The target is an HMA (heavy-metal-associated) domain-containing protein from an unclassified Maribacter. Its binding site combines a beta strand, a neighbouring helix and nearby loop residues.

Target sequence: MSNSILRQDVVEKNTSIEHNQRTSTAIVGIDGMACQEGCADKIGLNLQNTPGVIAAEVSYEKKEALVKFNPEVVSIAELESVITSTKVKTYVYSINSITIKE

Starting nanobody: QVQLVESGGGLVQAGDSLRVSCAGSGFFSSLLLLGWFRQAPGKEREFVASIIYTGSTLYADSVRGRFTISRDNAESMMYLQMNSLKPEDTAVYYCAASLTVTRERYKEEEYDYWGQGTQVTVSS

Predicted complex (target, then binder):
């Protein structure tokens, strides 16, 4: 039992249907960033270090994060928490919008 | 790619309760914003209630305290429990959804997917 389950996870049978492999992309509107280097880059680093996040780009100019992630590993609520809990001095980050791209 | 189908409408008497349901297909758990709107004969469609991915709810003043919105991602369902129904609640009820949530979730233009509606009639 246990070995079969683990081997199935490793065998990459999901790649045989890889045309529909799931990654999700979220665009998250962020209020409260003051600059690229201090705020946006720190949020981006924290997102990139989150299990399940495949890629993250945070733009101060656009006031948003573009996050590619595995929805089986990390949820939208967890991504939101990473952003809002990021600490840079006295800055407070909040989310004004979230869009899922399909 | 997302389809929404309402059910559970019908004819009830004033004071009765009724639950309408919205069945979703496709990527239902990715629908961050879900809502109910209604349209009475000869009137514009109006906001009733919404629920977002956090569970946070918003209600029109006319239904606050009487209606309860809920969602069940495991079953791909949204519900509207309507208690203490009044004749003015008579309308076609529409479920609606979006992959985007903003602070203006009471507005129709924030919703991209719509069901066909279910009729609720409340007789006096």

All structures and outcomes here are computed from modelled interfaces, not measured. Numbering is sequential along each chain, and edits always refer to the nanobody, whose binding loops are CDR1 to CDR3.

## Variant 1

Problem: Tyr53 (CDR2) rests against target Ile76, Glu80 and Ile98 and hydrogen-bonds to Glu80. Thr100 (CDR3) touches and hydrogen-bonds to target Thr99. What do Y53H and T100L do?

Solution: They are expected to hurt, and no reliable pose emerges. Histidine's shorter reach or leucine's missing hydroxyl could be responsible.

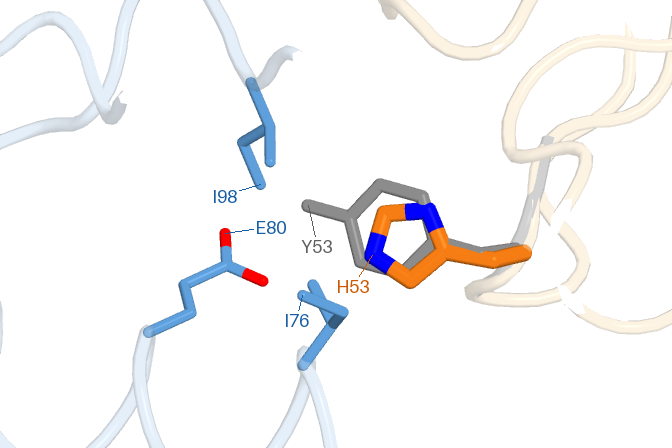
Y53H overlaid on the earlier pose near target Ile76, Glu80 and Ile98, with the old side chain gray, the new orange and target residues blue. Only one of the repeated predictions is pictured each time, with dashes for its possible hydrogen bonds; the text counts only contacts that most of the models share.

## Variant 2

Problem: Leu32 (CDR1) contacts target Ile98 and Ile100, while Thr102 (CDR3) grazes target Asn96 and Ser97. How do L32Y and T102G fare?

Solution: This pair is expected to hurt, leaving the placement uncertain. Tyrosine may fit the isoleucines poorly, or glycine may loosen CDR3.

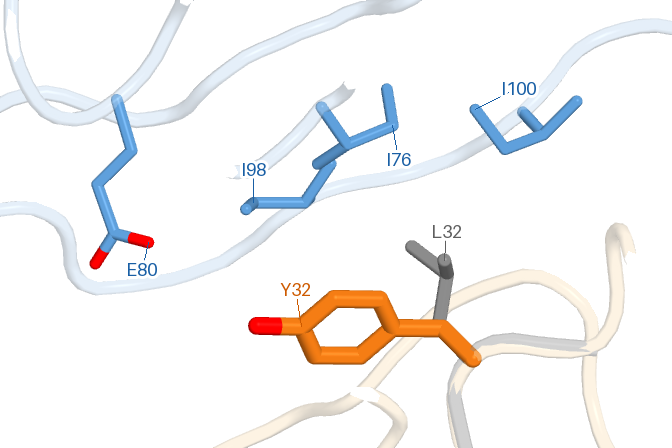
L32Y overlaid on the earlier pose near target Ile98 and Ile100.

## Variant 3

Problem: Tyr53 and Thr100 hydrogen-bond to target Glu80 and Thr99, respectively. What about Y53L with T100S?

Solution: Expect them to hurt. The pose is unresolved; serine keeps a hydroxyl, but leucine cannot replace tyrosine's hydrogen bond, which may matter.

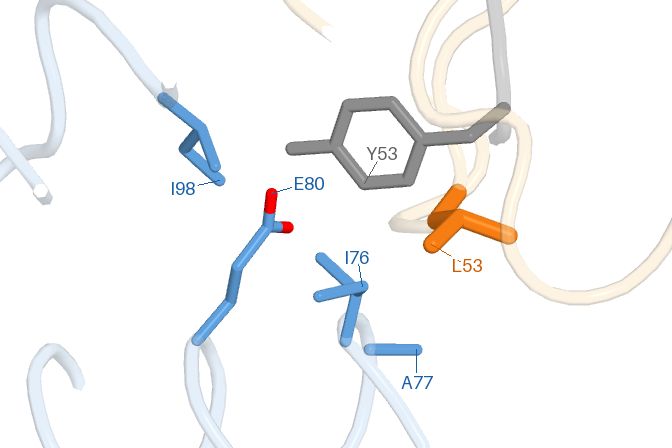
Y53L near target Ile76, Glu80 and Ile98.

## Variant 4

Problem: Neither Ser29 (CDR1) nor Tyr106 (CDR3) touches the target steadily. What follows from S29D and Y106E?

Solution: They are expected to help, and both carry forward into the best design so far. Neither new residue makes steady contact, so the contacts leave the gain unexplained.

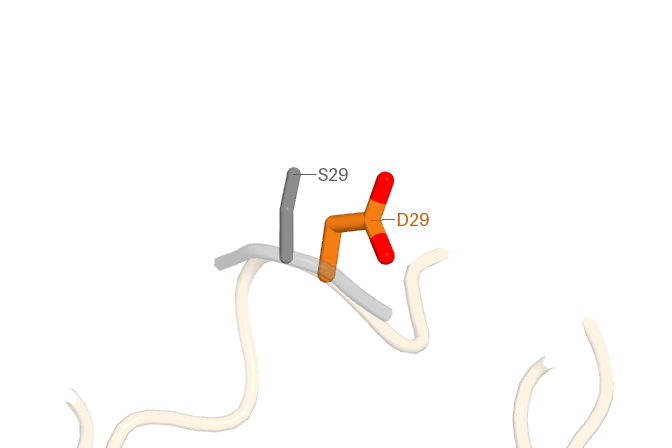
S29D, with no target residue close enough to draw.

## Variant 5

Problem: Leu99 (CDR3) shares a backbone hydrogen bond with target Ile100 and touches target Glu102. Thr100 bonds to target Thr99. How do L99Y and T100W compare?

Solution: They are expected to hurt badly, with no dependable pose. Two large rings side by side may disturb CDR3's pairing with the target strand.

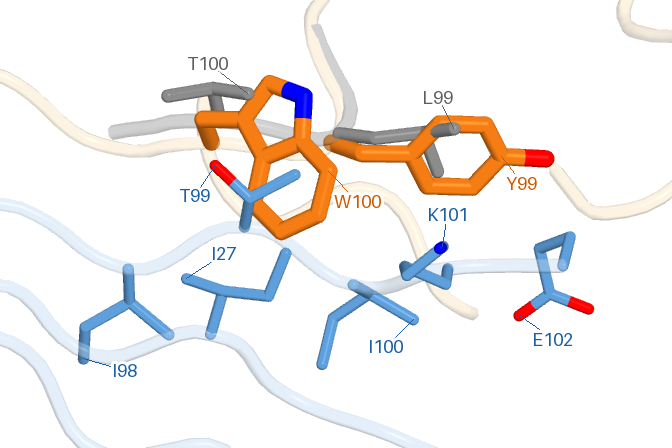
L99Y and T100W overlaid on the earlier pose near target Thr99, Ile100 and Glu102.

## Variant 6

Problem: Leu32 meets target Ile98 and Ile100, and Thr102 brushes target Asn96 and Ser97. What happens with L32H and T102I?

Solution: The variant is expected to hurt greatly and cannot be placed confidently. Polar histidine may suit the greasy isoleucines poorly, though Ile102 could contribute.

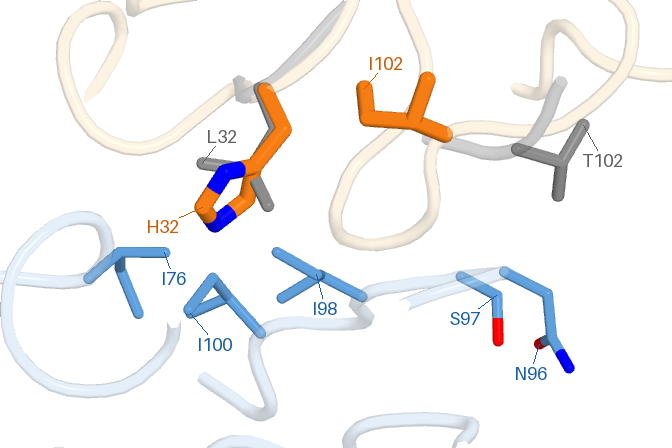
L32H and T102I overlaid on the earlier pose near target Asn96, Ser97, Ile98 and Ile100.

## Variant 7

Problem: Phe27 (CDR1) and Leu99 touch target Glu102, and Leu99's backbone bonds to target Ile100. What do F27V and L99P bring?

Solution: Together they are expected to hurt. The pose is uncertain, but proline lacks the backbone NH used in strand pairing, and valine offers less surface.

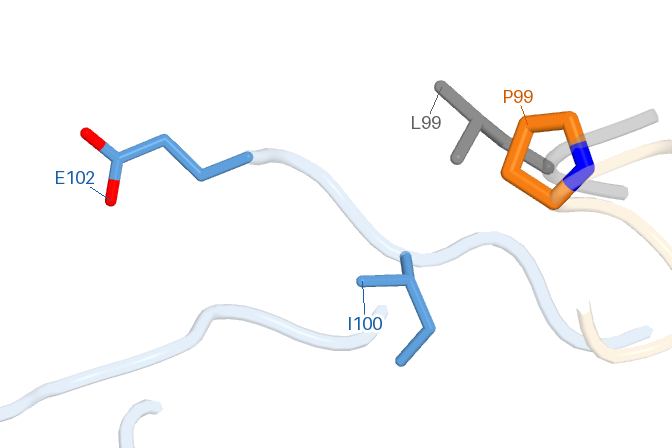
L99P near target Ile100 and Glu102.

## Variant 8

Problem: Ser30 (CDR1) lies against target Ile100, Leu99's backbone partner. How do S30G and L99I perform?

Solution: Expect them to hurt severely. No clear pose forms, perhaps because glycine removes a contact or isoleucine branches too near the paired backbone.

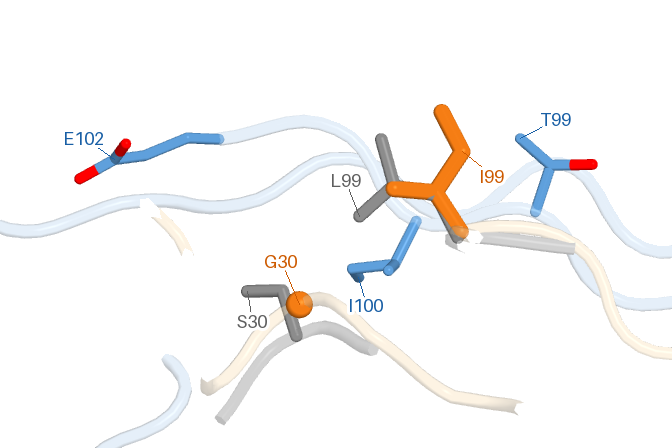
S30G and L99I near target Thr99, Ile100 and Glu102.

## Variant 9

Problem: Thr54 and Gly55 (CDR2) have no steady target contacts. What do T54N and G55D do?

Solution: They are expected to help greatly, and both join the best design so far. Asn54 hydrogen-bonds to target Glu80, Asp55 makes no steady contact, and binder Arg103 loses its bond to the backbone of target Ile95. Asparagine's longer reach plausibly explains the gain, although neither edit is tested alone.

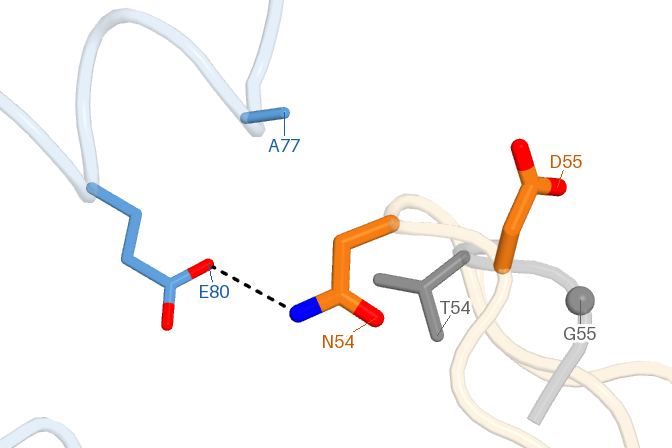
T54N and G55D near target Ala77 and Glu80.

## Variant 10

Problem: Ser30 now hydrogen-bonds to target Arg22 and Glu102, while Leu32 still meets target Ile98 and Ile100. What about S30N with L32Y?

Solution: These edits are expected to hurt badly, leaving no trustworthy pose. Both enlarge side chains in what may be a tight space.

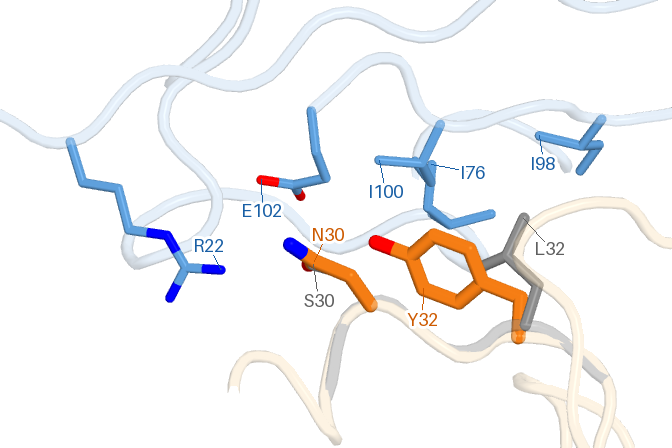
S30N and L32Y overlaid on the earlier pose near target Arg22, Ile98, Ile100 and Glu102.

## Variant 11

Problem: Given the same Ser30 bonds and Leu32 contacts, how do S30D and L32I fare?

Solution: They are expected to hurt greatly. With the pose unresolved, possible causes are aspartate repelling target Glu102 and isoleucine's different branching.

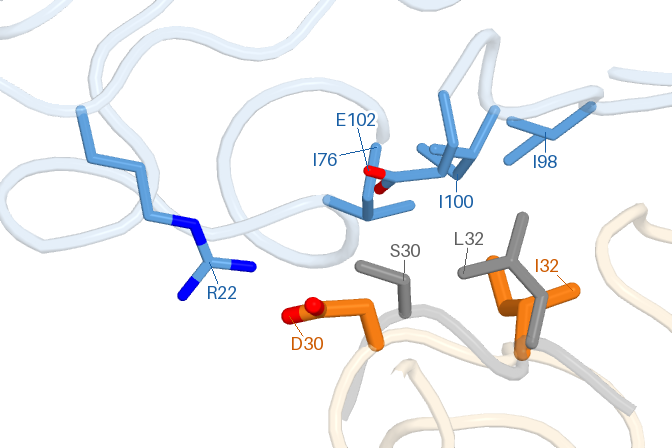
S30D and L32I overlaid on the earlier pose near target Arg22, Ile98, Ile100 and Glu102.

## Variant 12

Problem: Ser30 bonds to target Arg22 and Glu102, and Asn54 to target Glu80. What follows from S30Y and N54K?

Solution: The pair is expected to hurt severely and gives no convincing pose. Lysine could complement Glu80, but either replacement may be too large.

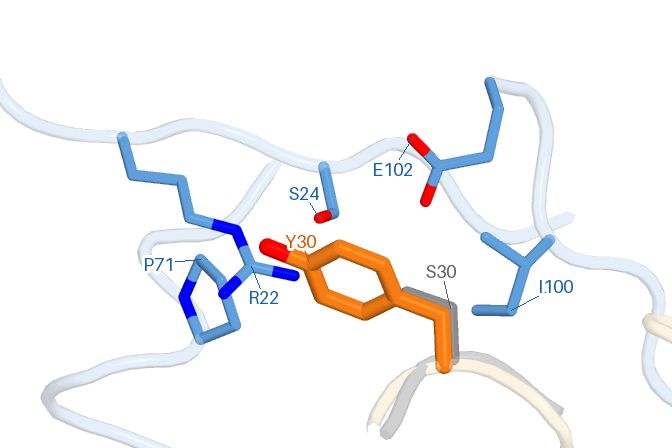
S30Y overlaid on the earlier pose near target Arg22, Ile100 and Glu102.

## Variant 13

Problem: Tyr53 bonds to target Glu80 and contacts target Ile76, Ala77 and Ile98. Arg103 (CDR3) forms a salt bridge with target Asp31, bonds to target Ser94 and touches target Asn96. What do Y53F and R103G do?

Solution: Expect them to hurt badly. The placement is uncertain, probably because removing the hydroxyl and the arginine side chain strips polar anchors from two loops.

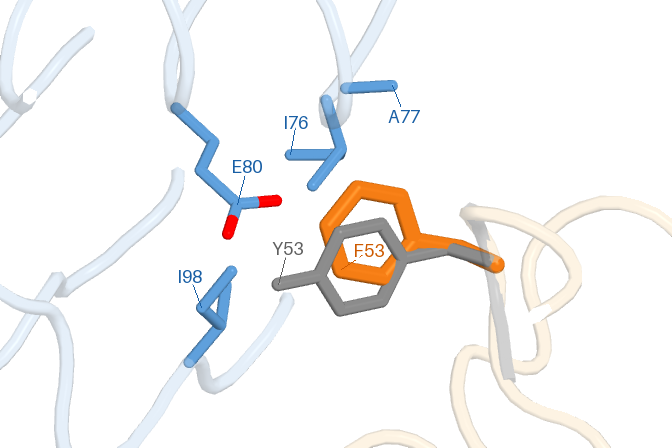
Y53F overlaid on the earlier pose near target Ile76, Ala77, Glu80 and Ile98.

## Variant 14

Problem: Leu99 and Val101 (CDR3) pair through their backbones with target Ile100 and Ile98, respectively, and Val101 also rests on Ile98. How do L99F and V101I compare?

Solution: They are expected to hurt. Both backbone bonds and the Ile98 contact persist, and Phe99 adds contact with target Ile100, so the contacts do not explain the loss.

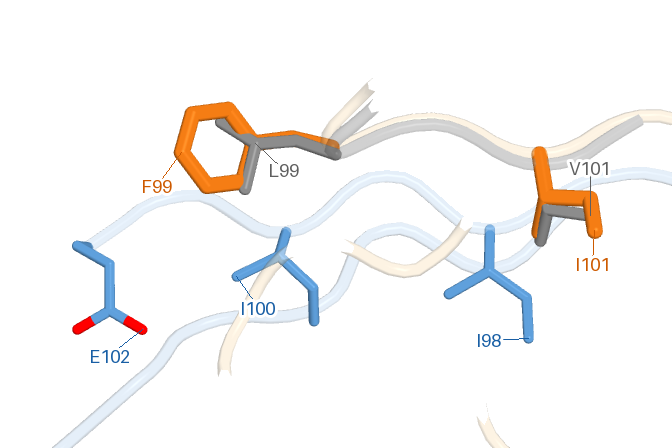
L99F and V101I near target Ile98, Ile100 and Glu102.

## Variant 15

Problem: Starting from the same Leu99 and Val101 backbone bonds, what happens with L99G and V101I?

Solution: This variant is expected to hurt greatly and lacks a reliable pose. It differs from the previous one only at position 99, suggesting that flexible glycine supports the pairing less well than phenylalanine.

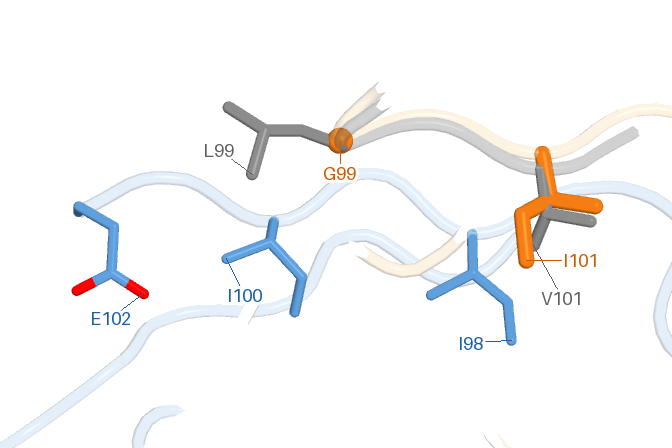
L99G and V101I near target Ile98, Ile100 and Glu102.

## Variant 16

Problem: Leu32 and Val101 both cover target Ile98, and Leu32 also reaches target Ile100. What about L32V with V101N?

Solution: They are expected to hurt severely, with no settled placement. Shortening one side chain and making the other polar probably leaves this hydrophobic patch poorly covered.

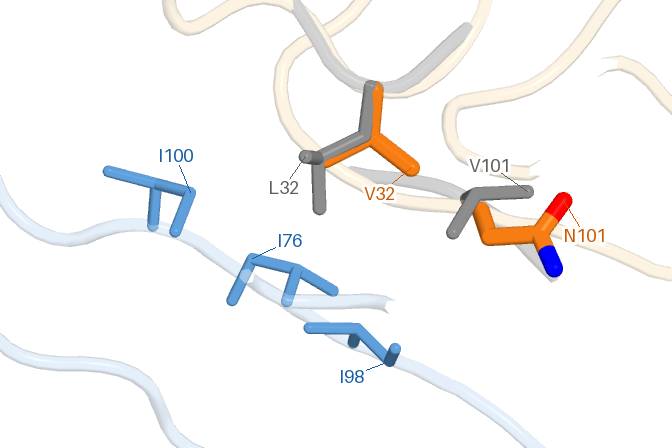
L32V and V101N overlaid on the earlier pose near target Ile98 and Ile100.

## Variant 17

Problem: Phe27 touches target Glu102, and Thr100 bonds to target Thr99. How do F27I and T100G perform?

Solution: Expect them to hurt. Ile27 keeps the Glu102 contact, but Gly100 only grazes target Ile98 and Thr99, and Val101 stops resting on Ile98. The lost hydrogen bond and a looser CDR3 are plausible causes.

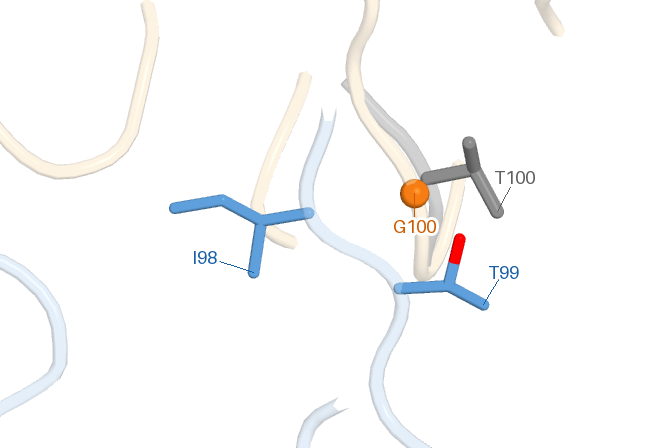
T100G near target Ile98 and Thr99.

## Variant 18

Problem: Asn54 hydrogen-bonds to target Glu80, and Thr100 to target Thr99. What do N54L and T100I bring?

Solution: The pair is expected to hurt badly, and its pose is unresolved. Both replacements roughly preserve shape but cannot form side-chain hydrogen bonds, a likely cause.

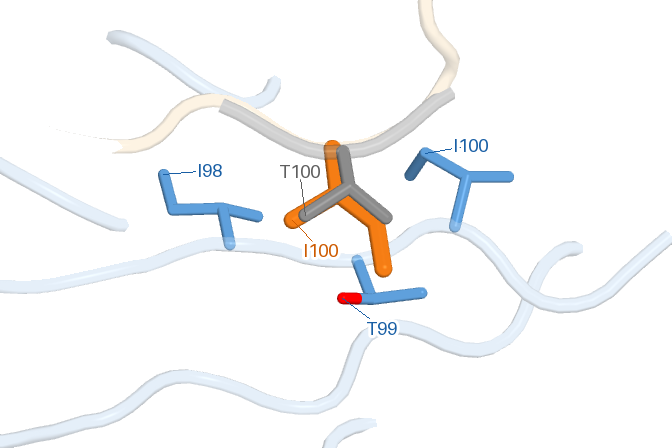
T100I overlaid on the earlier pose near target Ile98, Thr99 and Ile100.

## Variant 19

Problem: Leu99's backbone bonds to target Ile100, while Glu110 (CDR3) has no steady target contact. What do L99R and E110K do?

Solution: They are expected to help, and both are kept. Arg99 retains the backbone bond, lies against target Ile100 and Glu102, and forms a salt bridge with Glu102. Lys110 makes no steady contact, Ser30 gains contact with target Ile100, and Phe27 leaves Glu102. The salt bridge is the likeliest reason, though the edits are not separated.

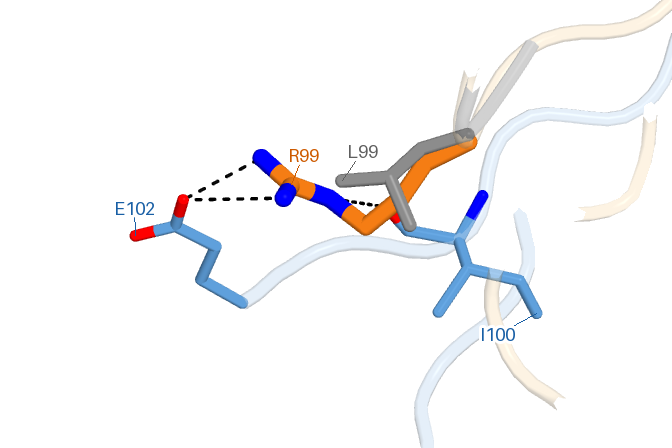
L99R near target Ile100 and Glu102.

## What the predictions favor

Variant 19 is the overall best, carrying S29D, T54N, G55D, L99R, Y106E and E110K. It is predicted to bind far better than the start, with a confidently modelled interface.

Final nanobody: QVQLVESGGGLVQAGDSLRVSCAGSGFFDSLLLLGWFRQAPGKEREFVASIIYNDSTLYADSVRGRFTISRDNAESMMYLQMNSLKPEDTAVYYCAASRTVTREREKEEKYDYWGQGTQVTVSS

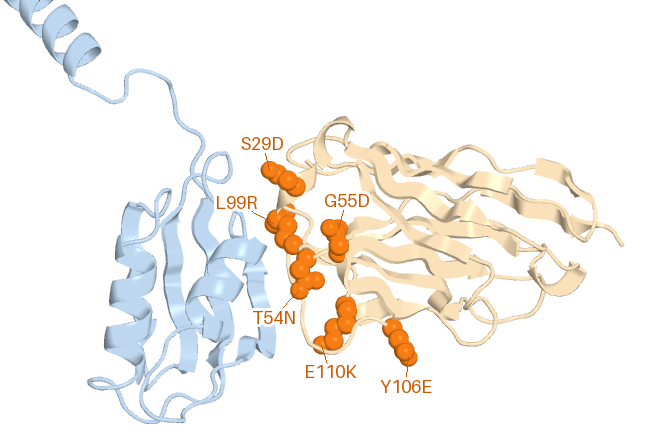
The final complex, with the target pale blue, the binder pale orange and changed side chains as orange spheres.

The predictions favor a CDR3 that pairs with the target strand, through backbone bonds from binder positions 99 and 101 to target Ile100 and Ile98. Between them, binder Thr100 supplies a hydrogen bond to target Thr99. The two target isoleucines suit compact hydrophobic partners, binder Leu32 and Val101, with small Ser30 alongside.

On the helix, binder Tyr53 covers target Ile76 and Ala77 and joins Asn54 in hydrogen bonding to target Glu80. Complementary charges surround this core: binder Arg99 meets target Glu102, and binder Arg103 meets target Asp31. In the final model, binder Asp29 also forms a salt bridge with target Arg22, which binder Phe27 touches.

Because edits come in pairs, individual effects remain inferences. Still, the predictions argue against proline or glycine in the paired stretch, against removing the polar groups at binder positions 53, 54, 100 and 103, and against reshaping binder Ser30 or Leu32, even conservatively.